User: The target is an HNH domain-containing protein from Pseudomonadota.

Target sequence: MPTAIQRHRHQAFQTQSQRCFYCGAPMWETDPSKFAAHFRLSIAEAGHFRCTAEHLVARKDGGKNIGANISAACLFCNRTRHRAANALPSEQFQKKVRQRLKQGKWHPPHILLALHMGISNRPSEE

Starting nanobody, numbered sequentially along its chain: QVQLQESGGGLVQPGGSLRLSCAASGSISEFIAMGWYRQAPGKQRELVAAILISGITFYADSVKGRFTISRDNAKNTVYLQMNSLKPEDTAVYYCTASRLFSFVGYWGQGTQVTVSS

Predicted starting complex, target first:
């Protein structure tokens, strides 16, 4: 039986059209193989885009495991937000991520290229 | 709705040069990545060159040193300068672009480049 967190993550993943809450990149849930092949990434590179449960209010700050507090975020964004002792509020973090993407500085350039050009190249194999 | 229009293709002798252009309708400030694919008869489509909004470029190994991609944001246009052309460069060249943050991609209809004696 999936946990409540797993159910909320999956529901958010579907509601967000399989895209990361922060960076908008496509994500995968269980098996990176098709994702990696589609975008021509290594399995390790695809790992950055594993769908994770993102607590909008962090657990350490009193955030609960309810659907209203859980979004779907890629592993890279989730891990990066929570690396600091005092994570930025989710809205401020989203603005930071999007500004960094605009500058070409969030994901490594070859991965950013692969994601954007791979989506353009493969309209029917999602 | 974005449309991409390629131009500049044609017939050229080996060692010659062509400059491809790709004009985009709509606001180019929303494109994080633009690039060129090519497809020769009976072959899979391959990425030739790409440019990110930051100015960072990427080239396939087969064209490095011969092709240069550039971007003119004011004209909503991407260029591919192709020098030292070889018969192996013969293909239909497609412009492509991807929007910032939405990861929605667009394709042009293609322009033929033919390199032959």

Reply: Every structure and outcome here is a computed prediction, with no laboratory measurement behind it.

User: The first candidate changes binder Leu52 to Trp in CDR2, where the leucine rests on target Pro109 and Leu113. What happens?

Reply: The mutation is predicted to be tolerated, and the starting design remains the current lead. Tryptophan keeps those contacts, reaches target Lys102, Gln103 and Gly104, and hydrogen-bonds to the target's Leu101 backbone. However, the binder shifts and its Ser98 loses a hydrogen bond to target His116, which may offset the gains.

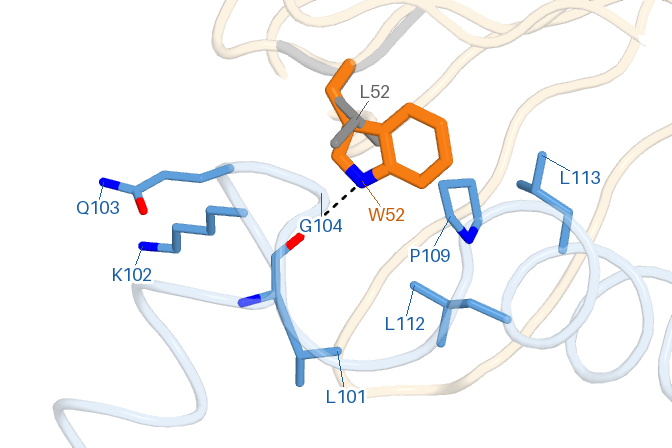
Leu52 to Trp near target Leu101, Pro109 and Leu113, with the old binder overlaid on the new pose, the old side chain gray, the new one orange and target residues blue. Here and below, any dashes link polar atoms that lie close in one sampled model; some don't hold up in repeat predictions, and the text doesn't count them.

User: Binder Phe103, in CDR3, lies against target Gly24, Ala25, Pro26, Leu115, His116 and Ile119. What about Phe103 to Tyr?

Reply: Predicted binding is stronger, and this candidate becomes the current lead. Tyrosine retains all those neighbors and adds target Arg19. The ring probably preserves the fit while its hydroxyl suits the site's polar edge.

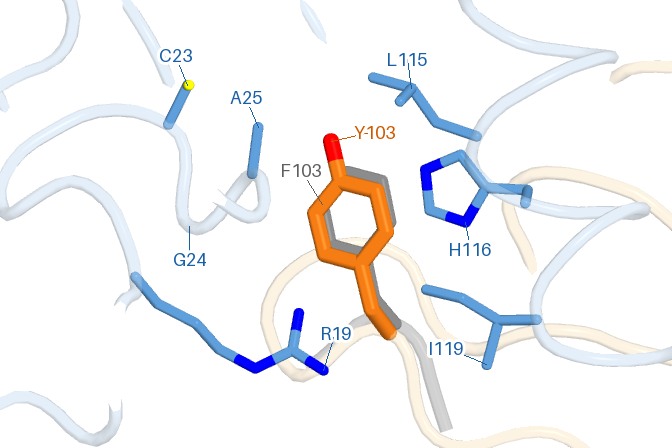
Phe103 to Tyr among target Arg19, Gly24, Leu115 and His116.

User: Next door, binder Ser102 only grazes target Arg19. How does Ser102 to Thr fare?

Reply: Predicted binding is essentially unchanged, so serine stays. Threonine also just brushes Arg19, suggesting that its extra methyl finds little to do. Some contacts with target Ile119, Ser120 and Asn121 disappear at no evident cost.

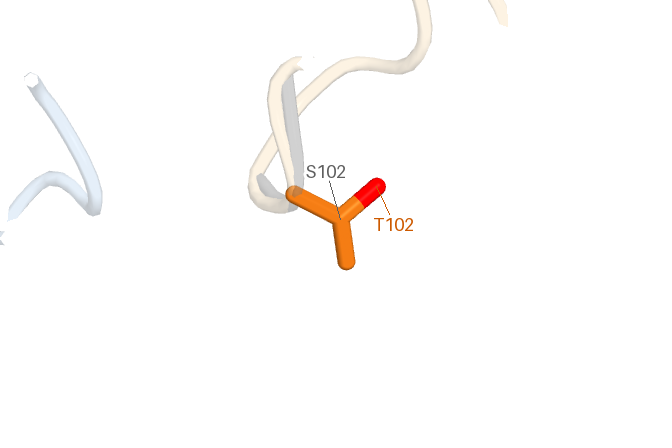
Ser102 to Thr, with no target residue close enough to show.

User: In the current lead, binder Leu52 touches target Pro109. What does Leu52 to Trp do in this background?

Reply: Here it is predicted to be damaging, and leucine is kept. Tryptophan contacts target Pro109, Leu112 and Leu113, but the binder shifts again. Its Ile32 leaves target His116, and its Tyr37 loses a hydrogen bond to the target's Met117 backbone. In both backgrounds, the bulky ring seems to buy local contact by disturbing interactions elsewhere.

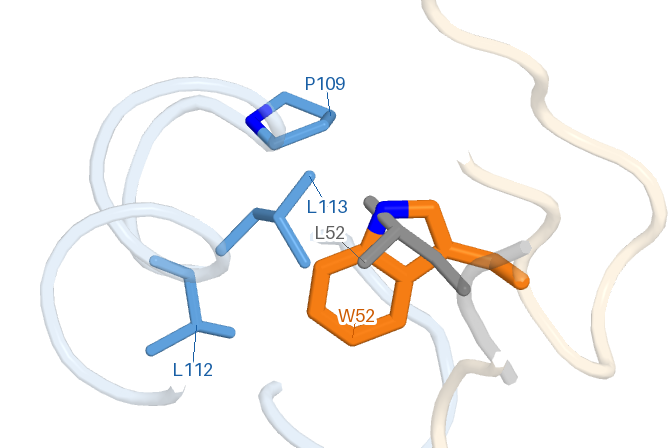
Leu52 to Trp beside target Pro109, Leu112 and Leu113.

User: Binder Leu100, in CDR3, meets target Leu101 and Lys102. What follows from Leu100 to Gln?

Reply: It is predicted to be tolerated, but is not carried forward. Glutamine keeps the contact with target Lys102 and gives up Leu101, while binder Tyr103 and Phe58 lose some packing. A fully hydrophobic side chain appears optional here.

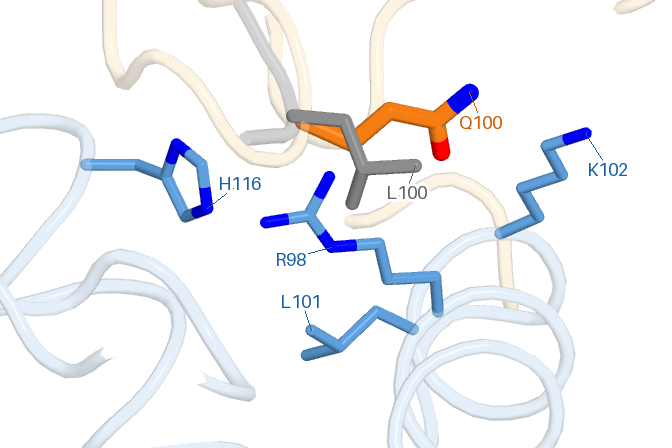
Leu100 to Gln near target Arg98, Leu101 and Lys102.

User: In CDR2, binder Phe58 sits against target Pro109, His110 and Leu113. And Phe58 to Tyr?

Reply: Predicted binding is about the same, and the current lead stands. Tyrosine makes only glancing contact with Leu113, so the original ring's packing may contribute little.

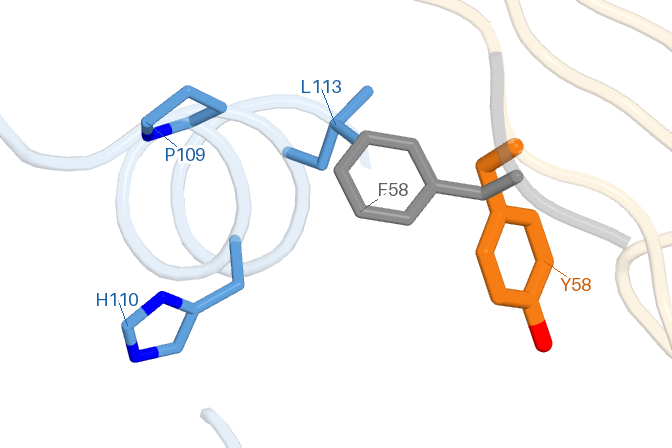
Phe58 to Tyr beside target Pro109, His110 and Leu113.

User: What if that same ring is removed, with Phe58 to Ser?

Reply: This too is predicted to be tolerated, though phenylalanine stays. Serine hardly reaches target Leu113, while binder Ala33 gains contact with target His116 and the binder's Ser102 backbone hydrogen-bonds to target Arg19. Either the ring is dispensable or those gains compensate.

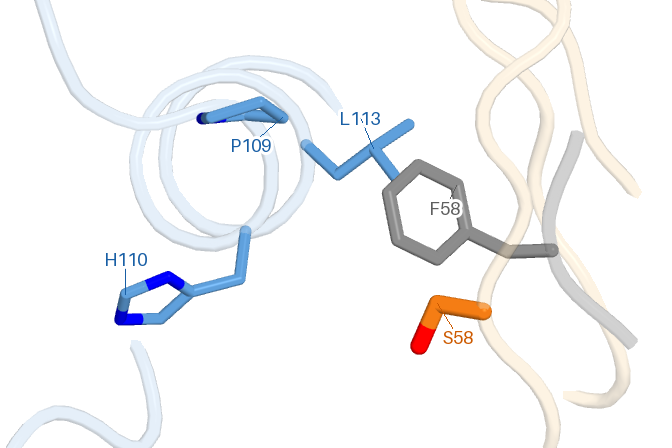
Phe58 to Ser beside target Pro109, His110 and Leu113.

User: Back at binder Ser102, with its faint contact to target Arg19, what does Ser102 to Tyr do?

Reply: It leaves predicted binding level and is not adopted. The new residue hydrogen-bonds to Arg19 through its backbone, which serine can also do, so the ring apparently adds little.

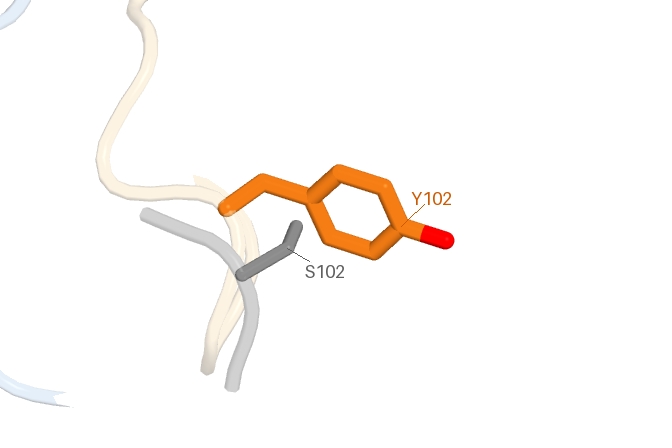
Ser102 to Tyr, with no target residue near enough to draw.

User: And Ser102 to Trp, at the same lightly engaged position?

Reply: Predicted binding is far weaker, so the current lead is retained. The binder cannot be placed reliably on the target, leaving no contacts to interpret. Since threonine and tyrosine are accommodated, the broader fused ring may exceed the available room or distort the loop carrying binder Tyr103.

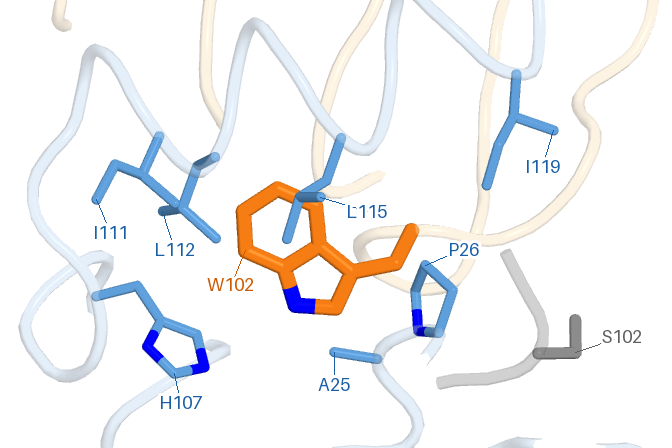
Ser102 to Trp overlaid on the earlier design's pose, near target Pro26, Leu112 and Leu115.

User: Binder Thr96, at the base of CDR3, touches target Met117 and hydrogen-bonds to target Ser120. How about Thr96 to Ser?

Reply: The mutation is predicted to be tolerated, without displacing the current lead. Serine only skims Met117 and lacks the hydrogen bond. Binder Tyr37 gains packing against that methionine, perhaps making up for the missing methyl.

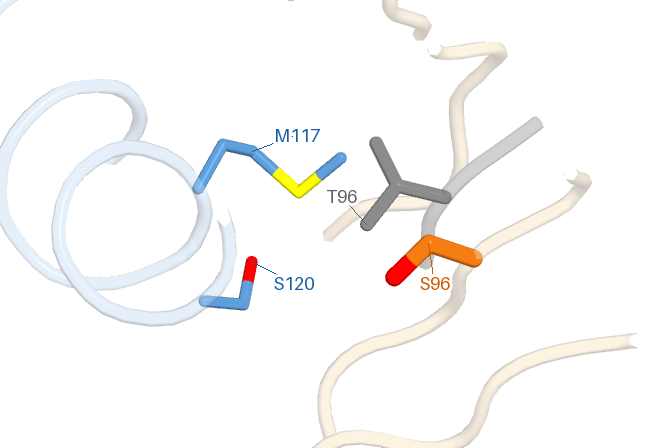
Thr96 to Ser near target Met117 and Ser120.

User: Binder Phe101, in CDR3, leans on target Arg98, Leu101 and Lys102. What comes of Phe101 to Gln?

Reply: Predicted binding hardly moves, and phenylalanine remains. Glutamine contacts target Gly24 and Arg98 and hydrogen-bonds to the target's Tyr22 backbone. This looks like an even exchange of nonpolar packing for a polar interaction.

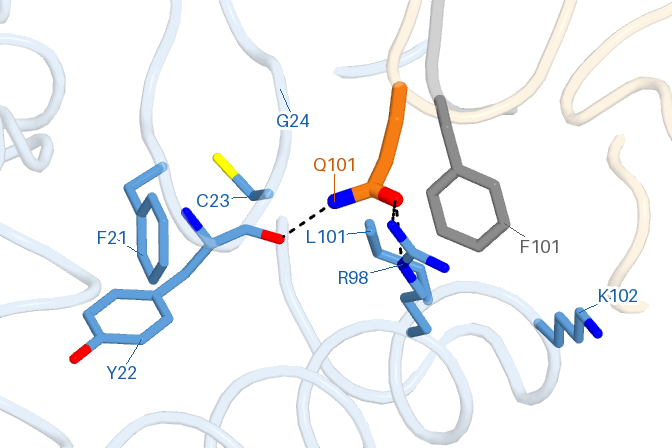
Phe101 to Gln among target Tyr22, Gly24, Arg98 and Leu101.

User: Further along CDR3, binder Gly105 scarcely meets target Ser120. What about Gly105 to Lys?

Reply: It is predicted to be advantageous and joins Tyr103 in the current lead. Lysine lies against target Met117 and hydrogen-bonds to its backbone, although some contacts with target Ile119, Ser120 and Asn121 are lost. Its long chain and amine plausibly suit this helix end, where backbone carbonyls tend to be exposed.

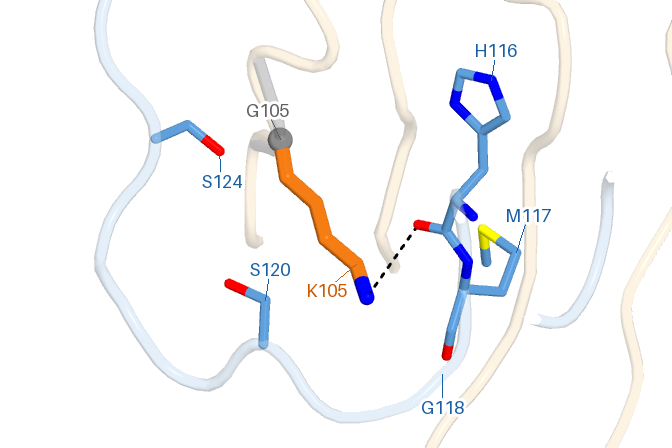
Gly105 to Lys near target His116, Met117 and Ser120.

User: In CDR1, binder Ile32 contacts target Leu112 and His116. How does Ile32 to Ala turn out?

Reply: Predicted binding is stronger, making this candidate the current lead. Alanine touches only His116. The binder's Ser102 backbone gains a hydrogen bond to target Arg19, while its Lys105 loses the one to target Met117. A smaller side chain may let the loops settle more comfortably, though the contacts alone do not establish why.

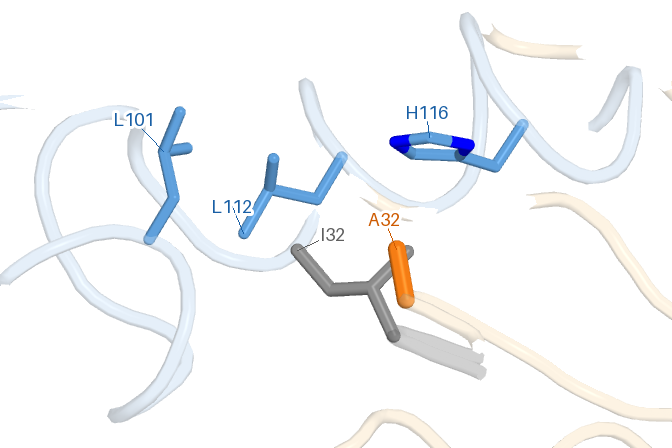
Ile32 to Ala near target Leu101, Leu112 and His116.

User: Binder Phe58 now touches just target Leu113. What does Phe58 to Tyr do here?

Reply: It is again predicted to be tolerated and is left out. Tyrosine keeps the Leu113 contact, and binder Ala50 picks up target Met117. The hydroxyl finds no evident partner.

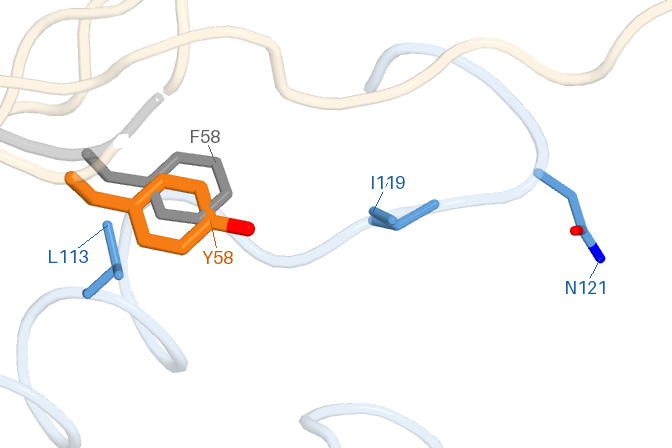
Phe58 to Tyr near target Leu113, Ile119 and Asn121.

User: Binder Phe31, in CDR1, has no consistent contact with the target. What about Phe31 to Tyr?

Reply: There is no appreciable change in predicted binding, so the current lead holds. Tyrosine makes no lasting contact either, as expected of a position outside the interface.

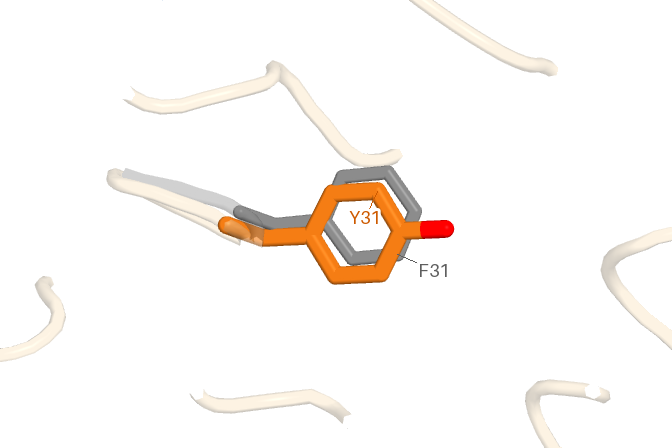
Phe31 to Tyr, with no target residue within drawing range.

User: Binder Ile53, in CDR2, rests against target Lys102. What is the effect of Ile53 to Glu?

Reply: Predicted binding is weaker, and isoleucine stays. Despite its opposite charge, glutamate only brushes that lysine. Binder Ser102 loses its hydrogen bond to target Arg19, although binder Lys105 regains its own to target Met117. Isoleucine probably uses the target lysine's hydrocarbon stem, whereas a carboxylate prefers water.

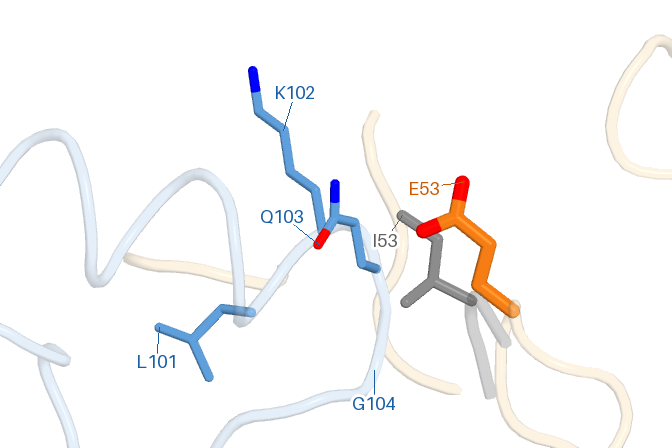
Ile53 to Glu near target Lys102, Gln103 and Gly104.

User: Binder Tyr103 now nestles among target Arg19, Gly24, Ala25, Pro26, Leu115 and His116, and hydrogen-bonds to that histidine. What happens with Tyr103 to Ile?

Reply: The mutation is predicted to be severely damaging, so tyrosine is kept. Isoleucine retains only Pro26, Leu115 and His116 and lacks the hydrogen bond. A new backbone hydrogen bond from binder Arg99 to target His116 does not rescue it. The shorter, branched side chain probably cannot span a site that either aromatic ring fills.

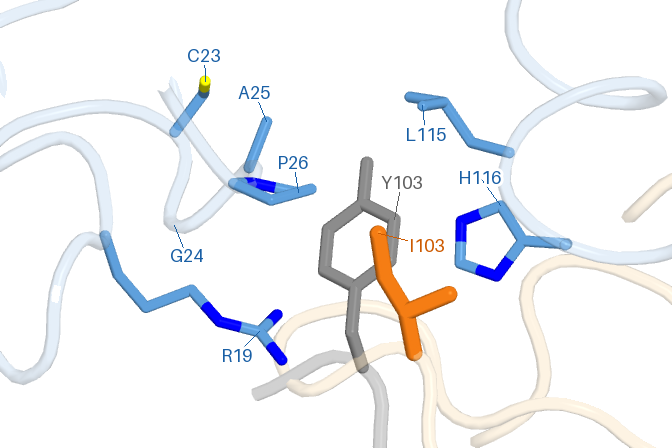
Tyr103 to Ile among target Arg19, Gly24, Pro26, Leu115 and His116.

User: Which design is best overall?

Reply: It combines Phe103 to Tyr, Gly105 to Lys and Ile32 to Ala. Its predicted binding is far stronger than the starting design's, and its interface is modelled with confidence.

Final sequence: QVQLQESGGGLVQPGGSLRLSCAASGSISEFAAMGWYRQAPGKQRELVAAILISGITFYADSVKGRFTISRDNAKNTVYLQMNSLKPEDTAVYYCTASRLFSYVKYWGQGTQVTVSS

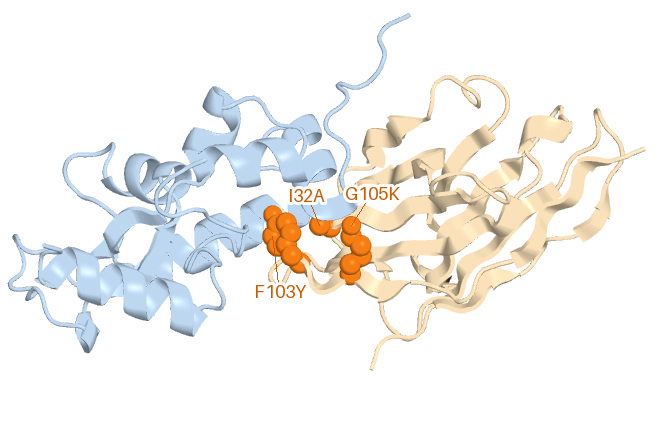
The final complex, with the target pale blue, the binder pale orange and the changed side chains Ala32, Tyr103 and Lys105 as orange spheres.

User: What does this target want from a binder?

Reply: The predictions favor an aromatic ring at binder position 103, preferably tyrosine, bridging the target's Gly24 to Pro26 loop and the helix bearing Leu115 and His116. They also favor a small side chain at binder position 32 and lysine at 105, which in the final design hydrogen-bonds to the target's His116 backbone. Binder Ser98 and Tyr37 add hydrogen bonds to target His116 and the Met117 backbone, respectively, though no mutation tests them directly.

Around that center, medium-sized hydrophobic residues appear to suit CDR2, with binder Leu52 on target Pro109, Leu112 and Leu113, and binder Ile53 on target Lys102. Binder positions 31, 58, 96, 100 and 101 accept the replacements tried without benefit. The predictions argue against tryptophan at binder position 102 and, in the Tyr103 background, at 52, against glutamate at 53, and against trading the ring at 103 for isoleucine.